Client: What is the target, and where is its binding site?

Consultant: It is the type IV secretion protein Rhs from Alphaproteobacteria, possibly just one domain of it. The site combines a short helical stretch with neighbouring loops.

Client: These are the starting sequences.

Target: MAGRKLTPGETDLARSIYGSQIDYTKVLIFDEKWKFFMPSDRAHAPNGNIYFPGIGGAKYFTDFSAAPLDNKSTFIHEMGHVWQHQRGLNVIVRAALKRNYDYSEVFTTGDYFALGMEQQAEFLSDYYLLKNGVIMPDKPDKSEFDRVMPKVLGGTTAP

Binder: MLFAYTRRSSRFARRKLDYLERKVRAFRAEGVDASELFAAIRLLRRRVRRGEDDDYFEALMLLIVAVEEEEAARRARRRAV

Backbone model:
Amino acid sequence: MAGRKLTPGETDLARSIYGSQIDYTKVLIFDEKWKFFMPSDRAHAPNGNIYFPGIGGAKYFTDFSAAPLDNKSTFIHEMGHVWQHQRGLNVIVRAALKRNYDYSEVFTTGDYFALGMEQQAEFLSDYYLLKNGVIMPDKPDKSEFDRVMPKVLGGTTAP
Amino acid sequence: MLFAYTRRSSRFARRKLDYLERKVRAFRAEGVDASELFAAIRLLRRRVRRGEDDDYFEALMLLIVAVEEEEAARRARRRAV
């Protein structure tokens, strides 16, 4: 099945977080899993494209800019892996390592690019939710994320 | 099926990792920077040795795909010459 390009709304949605860091014209969206062994309940972006194979958080939408907020947040998370791919990281190899989503150390270190790849994507998807008024009692205030964001967007030191 | 895979997968995983490591050593001998592939193999061997992590099957399959893609890319570069 051929992938589809981002809609203008999806491009604007991703640009609100990633700015000009991503070449959005190279991104394709699929309504299927990438490989048979991938879970159907998890969206994934192994190769610079994004796969939405299933239900709940992995649900496909023809335009994520019109999707429920949780699905928009998932889209933002996966665009984080697209950005990693476009920076030359081998997302497939690094995804074979044990997954860690706990990015809390970044509020002490200030070093976003030292986070693991899932930590990087999860940080930005949670930031998107915070920007949209979601209350997360187990997370620091949005102001702590705002303090880190200049290093995310202005200081690319990744390989 | 997953539970049966976990028990047999320990032996299968070890043998597959040995095969993948031989492939990756050959890539390095041909000039490929294989440091991330070796690191992934080492870490996955540790997970398999501990025997407690039933999600290492996905990681093994991802690693197989990564090695196969590297092999395909090398073949494509050689044919382009």

How do they meet?

Consultant: The binder is an 81-residue minibinder. Its third and fourth helices face target helix residues I92 to A96, the loop after them, and a loop spanning W34 to R42. All structures and outcomes here are computed, so experiments might disagree. Each variant is compared with the incumbent, the best design so far.

Client: With the E69L mutation, does the binder become less sticky toward the target?

Consultant: No, it is predicted to be about equally sticky. The glutamate, on helix 4, only grazes target W34 and I92, and leucine grazes just I92. The starting design remains the incumbent.

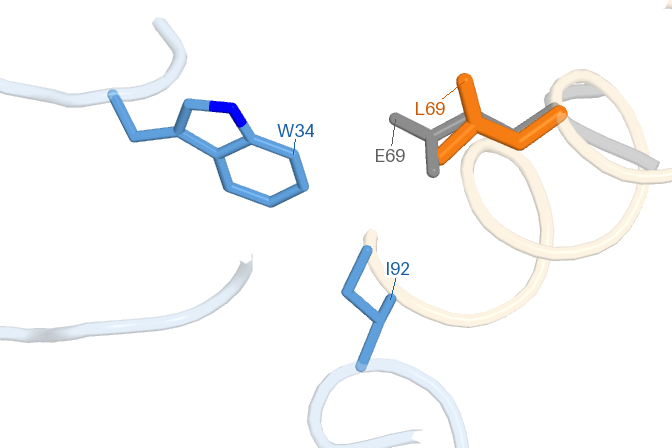
E69L beside target W34 and I92, with the old side chain gray, the new one orange and target residues blue. Dashes in these pictures mark polar contacts in a single prediction; only those that persist from model to model count as bonds in the text.

Client: In which direction does L43E shift affinity?

Consultant: Upward; predicted affinity rises, and this becomes the incumbent. Both side chains lie against target L97 from helix 3, so the contacts leave the gain unexplained. Glutamate may suit the spot because it keeps a short nonpolar stem while adding a polar tip.

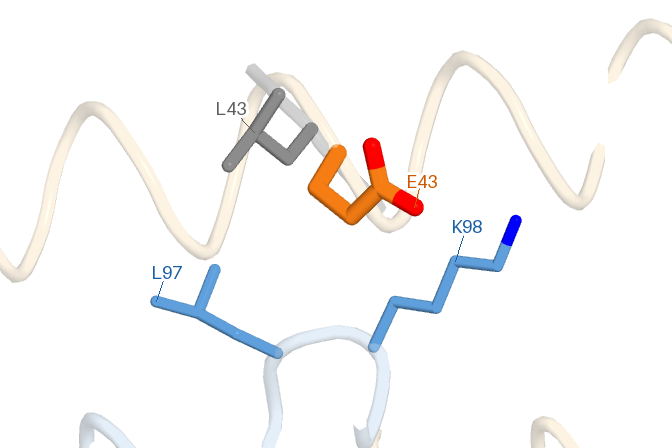
L43E with target L97 and K98.

Client: Up, down or flat: binding after L37Q/E69I?

Consultant: Flat, in the prediction, so neither is kept. Glutamine rests on target V93 from helix 3, as leucine does, and isoleucine at 69 only brushes target I92.

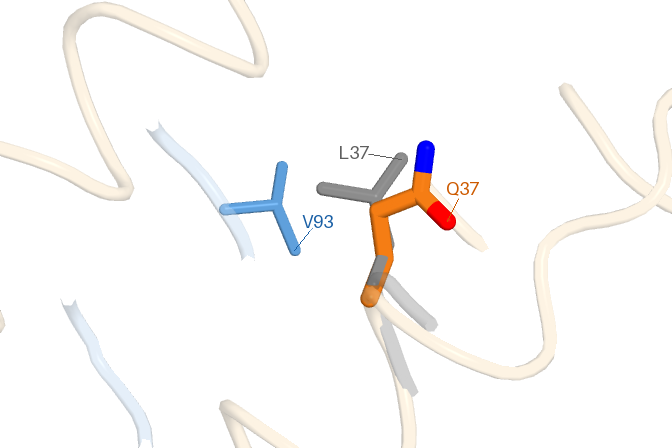
L37Q with target V93.

Client: Briefly, what is the expected effect of L37F/L44K?

Consultant: It is expected to diminish binding greatly, with no reliable bound structure. In the incumbent, L37 contacts target V93 and L44 skims target A96. A bulky ring or a new charge could disturb helix 3, but I cannot separate them.

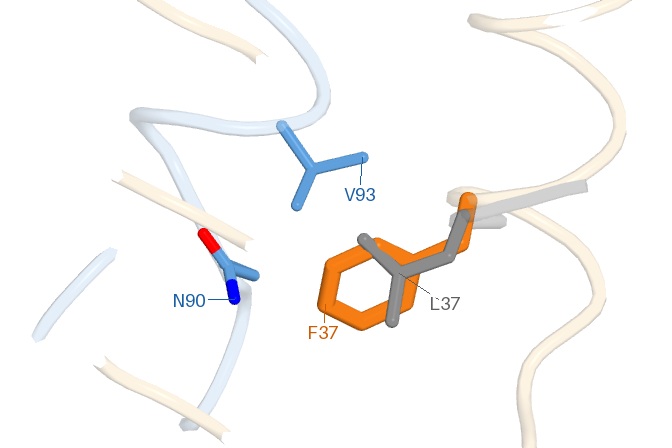
L37F with target N90 and V93.

Client: Does E58F/L62F make the binder less sticky?

Consultant: Yes, far less by prediction, and its placement becomes uncertain. On helix 4, E58 forms salt bridges with target R42 and R99, while L62 nestles among target W34, F37, I92, A95 and A96. The variant removes that charge pairing and may also overfill the hydrophobic patch.

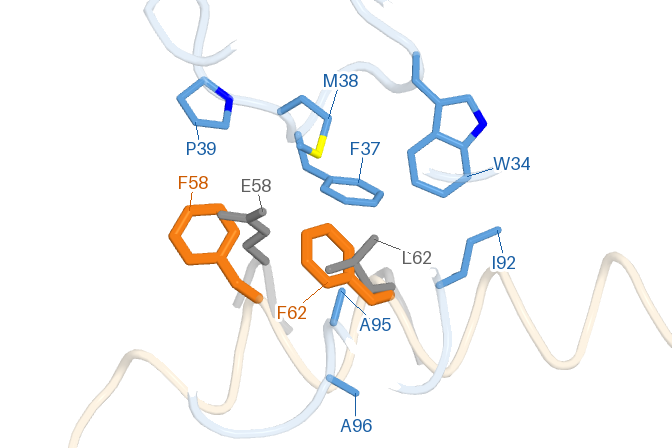
E58F/L62F with target W34, F37, M38, P39, I92, A95 and A96.

Client: Which way does M61F/L62F move affinity?

Consultant: Sharply downward in the model, again without a trustworthy pose. The incumbent's M61 lies against target F36 and F37, next to L62. Rigid rings may fit less readily than these aliphatic chains, even on an aromatic surface.

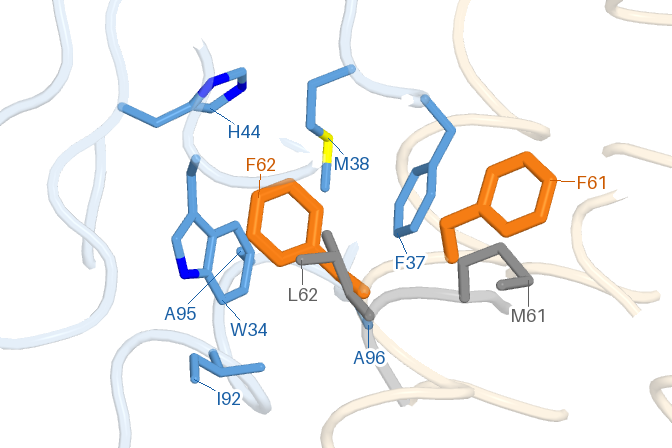
M61F/L62F with target W34, F37, M38, H44, I92, A95 and A96.

Client: Binding after F12Y/A59S: up, down or flat?

Consultant: Up, as predicted, and both mutations enter the incumbent. Position 12, on helix 2, has no lasting target contact either way. On helix 4, serine keeps alanine's contact with target A96 and adds a hydrogen bond to its backbone; binder L63 also settles against A96. A small hydroxyl plausibly suits this close approach, though the pair shares the credit.

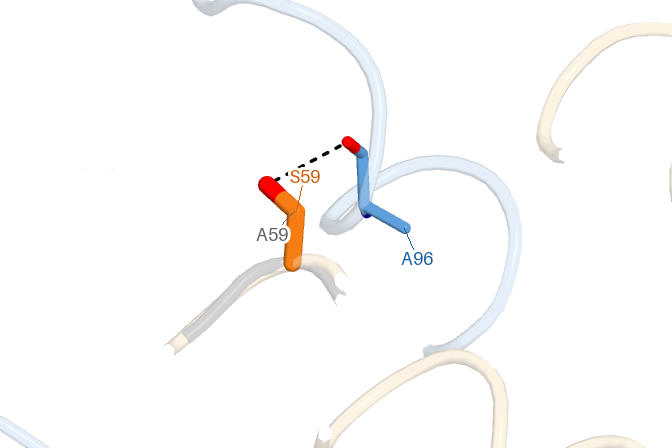
A59S with target A96.

Client: What should I expect from Y5F?

Consultant: Essentially no effect on predicted binding, so it is dropped. Neither ring, on helix 1, steadily touches the target. A hydrogen bond appears between binder E43 and the backbone of target K98, without a net gain.

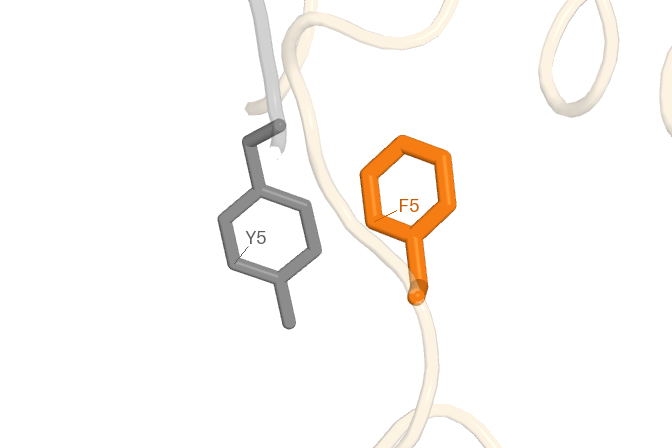
Y5F, with the old binder laid onto the new pose and no target residue near enough to draw.

Client: Is the R74V variant less sticky?

Consultant: No, it is predicted to be stickier, and becomes the incumbent. Neither residue at this helix 4 position holds the target. Binder E43 gains the bond to the target K98 backbone, but that also appears with Y5F, so the contacts do not fully explain the improvement.

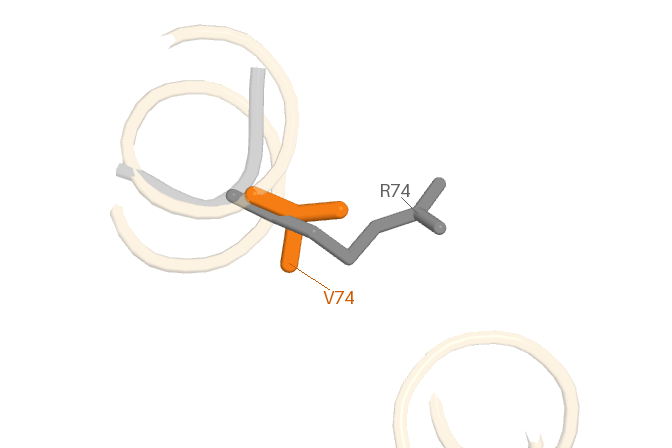
R74V, with no target residue near enough to draw.

Client: Where does E58L/L62V take affinity?

Consultant: Steeply downward, by prediction. Leucine at 58 trades the salt bridge with target R42 for packing on target F37, M38 and P39. The shorter valine at 62 retains only target I92. Binder D55 switches from target R99 to R42, and binder S59 loses its hydrogen bond. New contacts from binder V65 and A66 apparently cannot compensate.

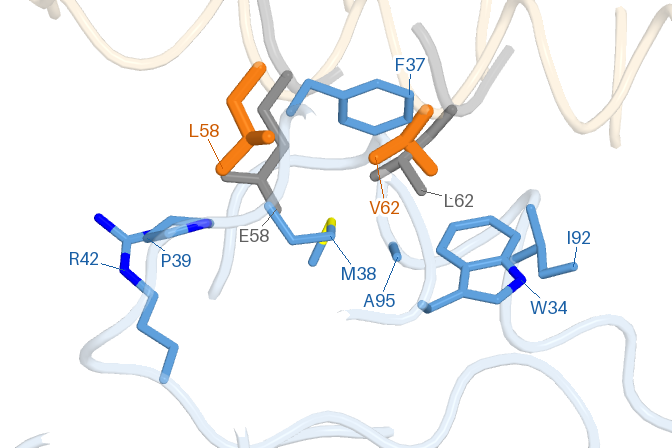
E58L/L62V with target W34, F37, M38, P39, R42, I92 and A95.

Client: Up, down or flat for T6G?

Consultant: Flat in the model, so threonine stays. Neither residue makes a steady target contact from helix 1.

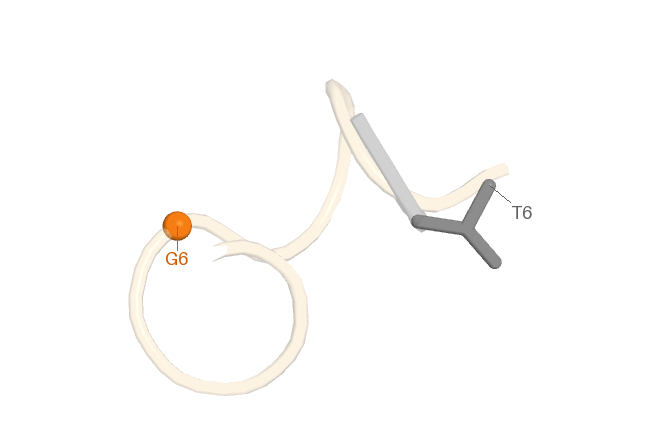
T6G, with the old binder laid onto the new pose and no target residue close by.

Client: In short, what does V81A do to binding?

Consultant: It is expected to have little effect, and is not kept. This is the binder's last residue, in a loop, with no stable target contact before or after.

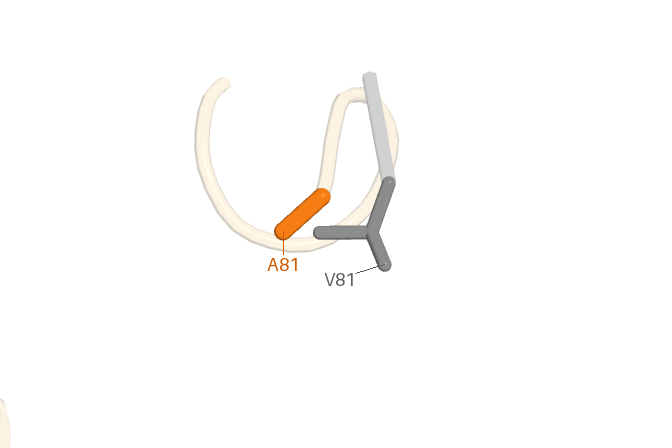
V81A, with no target residue within drawing range.

Client: Does the binder lose stickiness with S59A/L62A?

Consultant: Yes, the predicted loss is large, and no dependable pose emerges. Alanine at 59 lacks the hydroxyl that bonds to target A96, and alanine at 62 is probably too short to fill leucine's place. Earlier designs dock with A59, so I suspect position 62, without proof.

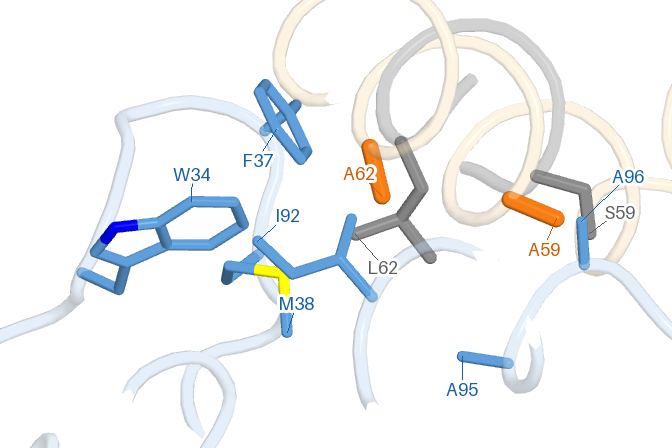
S59A/L62A with target W34, F37, M38, I92, A95 and A96.

Client: In which direction does binder E36F shift affinity?

Consultant: Downward; computed affinity drops a long way. The helix 3 glutamate forms a salt bridge with target R94, whereas phenylalanine merely grazes target V93. Binder E43 loses its hydrogen bond and L63 leaves target A96, although binder A66 reaches target I92. The charge pair probably helps hold the helix in place.

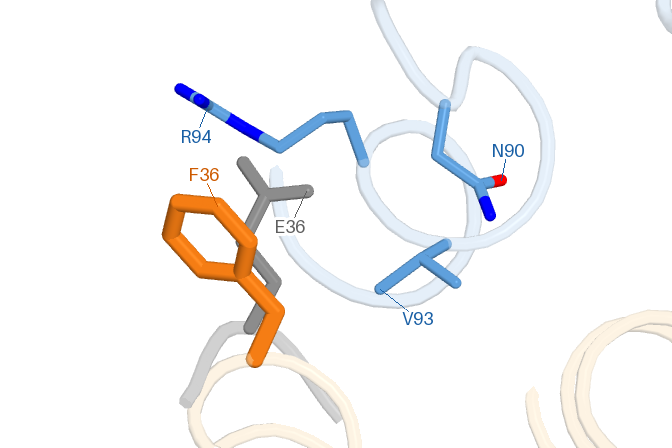
Binder E36F with target N90, V93 and R94.

Client: And L62F alone: up, down or flat?

Consultant: Down, in the prediction. The ring keeps target W34, A95 and A96 but exchanges F37 and I92 for M38 and H44. Binder R47, V65 and A66 pick up contacts, yet leucine stays, apparently the better shape. The drop is smaller than for either earlier pair containing L62F, hinting that the partner mutations also hurt, though the incumbent has since changed.

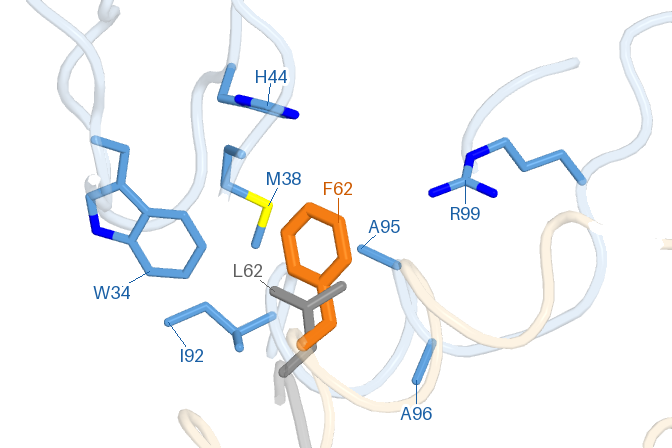
L62F with target W34, M38, H44, I92, A95, A96 and R99.

Client: What is the expected effect of L37Q alone?

Consultant: It is expected to diminish binding. Leucine packs against target V93, while glutamine now only skims N90 and V93. Binder L63 loses target A96 as A66 gains target I92. In the neutral L37Q/E69I variant glutamine keeps its packing, so its cost may depend on the surrounding sequence.

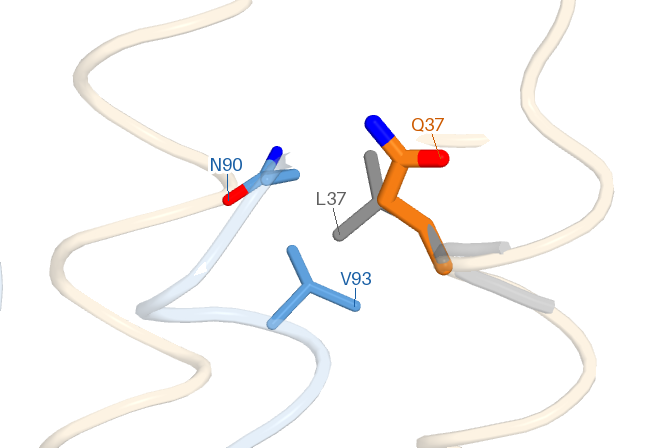
L37Q with target N90 and V93.

Client: With R14L/V24A, is the binder less sticky?

Consultant: No, stickier according to the prediction, and both join the incumbent. These helix 2 positions have no steady target contact before or after. Elsewhere, binder R47 gains target K98, L63 gains V93 and A66 gains I92, while binder L37 leaves V93. The helices may settle differently, but neither mutation can be credited alone.

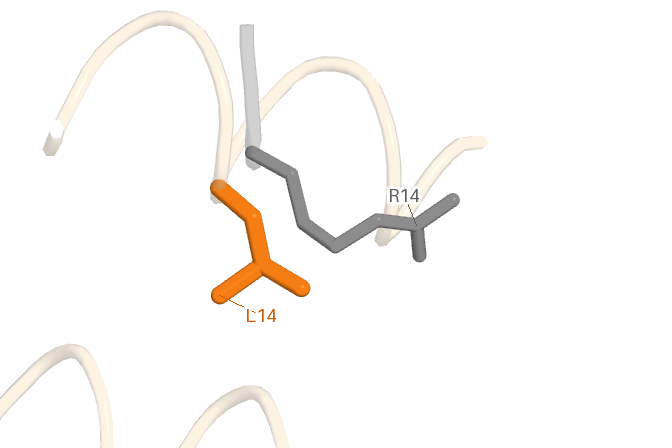
R14L, with no target residue close enough to show.

Client: Which way does E43D push affinity?

Consultant: Neither way; predicted affinity is about unchanged, and glutamate stays. The shorter aspartate preserves both the packing on target L97 and the hydrogen bond to the K98 backbone, suggesting that either acid serves.

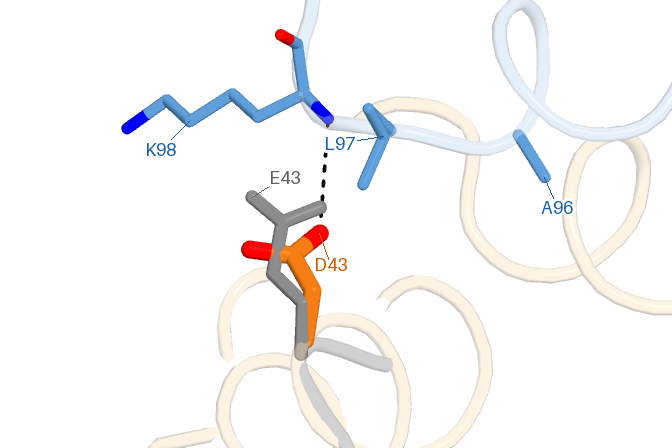
E43D with target A96, L97 and K98.

Client: Binding after A40G: up, down or flat?

Consultant: Far down, as modelled. Both residues only brush target V93 and L97. Binder E43 loses its bond to target K98, while binder E36 gains packing and a backbone hydrogen bond at target N90. Those shifts hardly explain so large a drop; glycine's flexibility may destabilize helix 3.

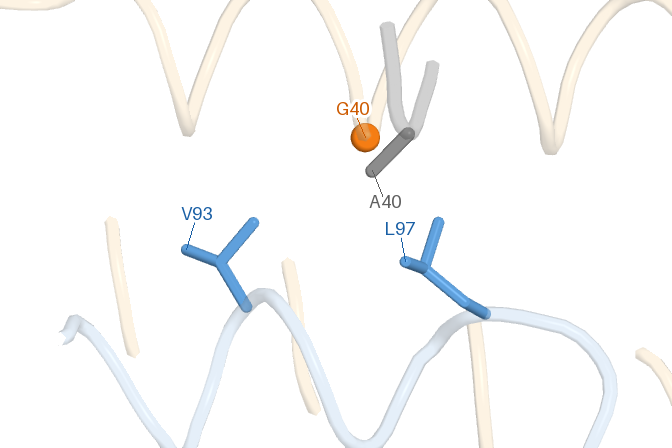
A40G with target V93 and L97.

Client: Which design is best overall?

Consultant: The one carrying F12Y/R14L/V24A/L43E/A59S/R74V. It is predicted to bind far better than the start, with a confidently modelled interface.

Its sequence is: MLFAYTRRSSRYALRKLDYLERKARAFRAEGVDASELFAAIRELRRRVRRGEDDDYFESLMLLIVAVEEEEAAVRARRRAV

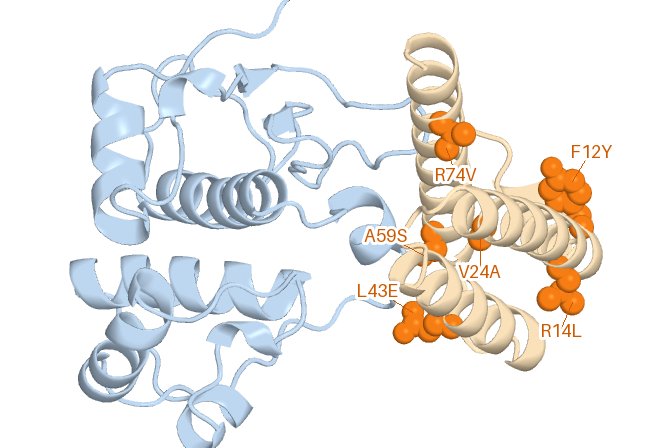
The final complex, with the target pale blue, the binder pale orange and side chains that differ from the start as orange spheres.

Client: So what does this target want from a binder?

Consultant: The predictions favor a hydrophobic centre with well-placed polar groups around it. On helix 4, leucine at 62 fits among target F37, I92, A95 and A96. Binder M61 and V65 cover the target's aromatic loop, while L63 and A66 meet its helix.

Around that centre, they favor glutamates at binder 36 and 58, paired with target R94 and R42, although 58 is never changed alone. The target's backbone offers hydrogen bonds too: at A96 for binder S59 and R47, and at K98 for an acid at binder 43. Positions away from the interface can also matter, for reasons the contacts leave unclear.

The predictions argue against phenylalanine at binder 36 or 62, glycine at 40, and, depending on context, glutamine at 37. Paired mutations that shrink 62 or make 58 hydrophobic also fare badly, so match size and charge before adding greasy bulk.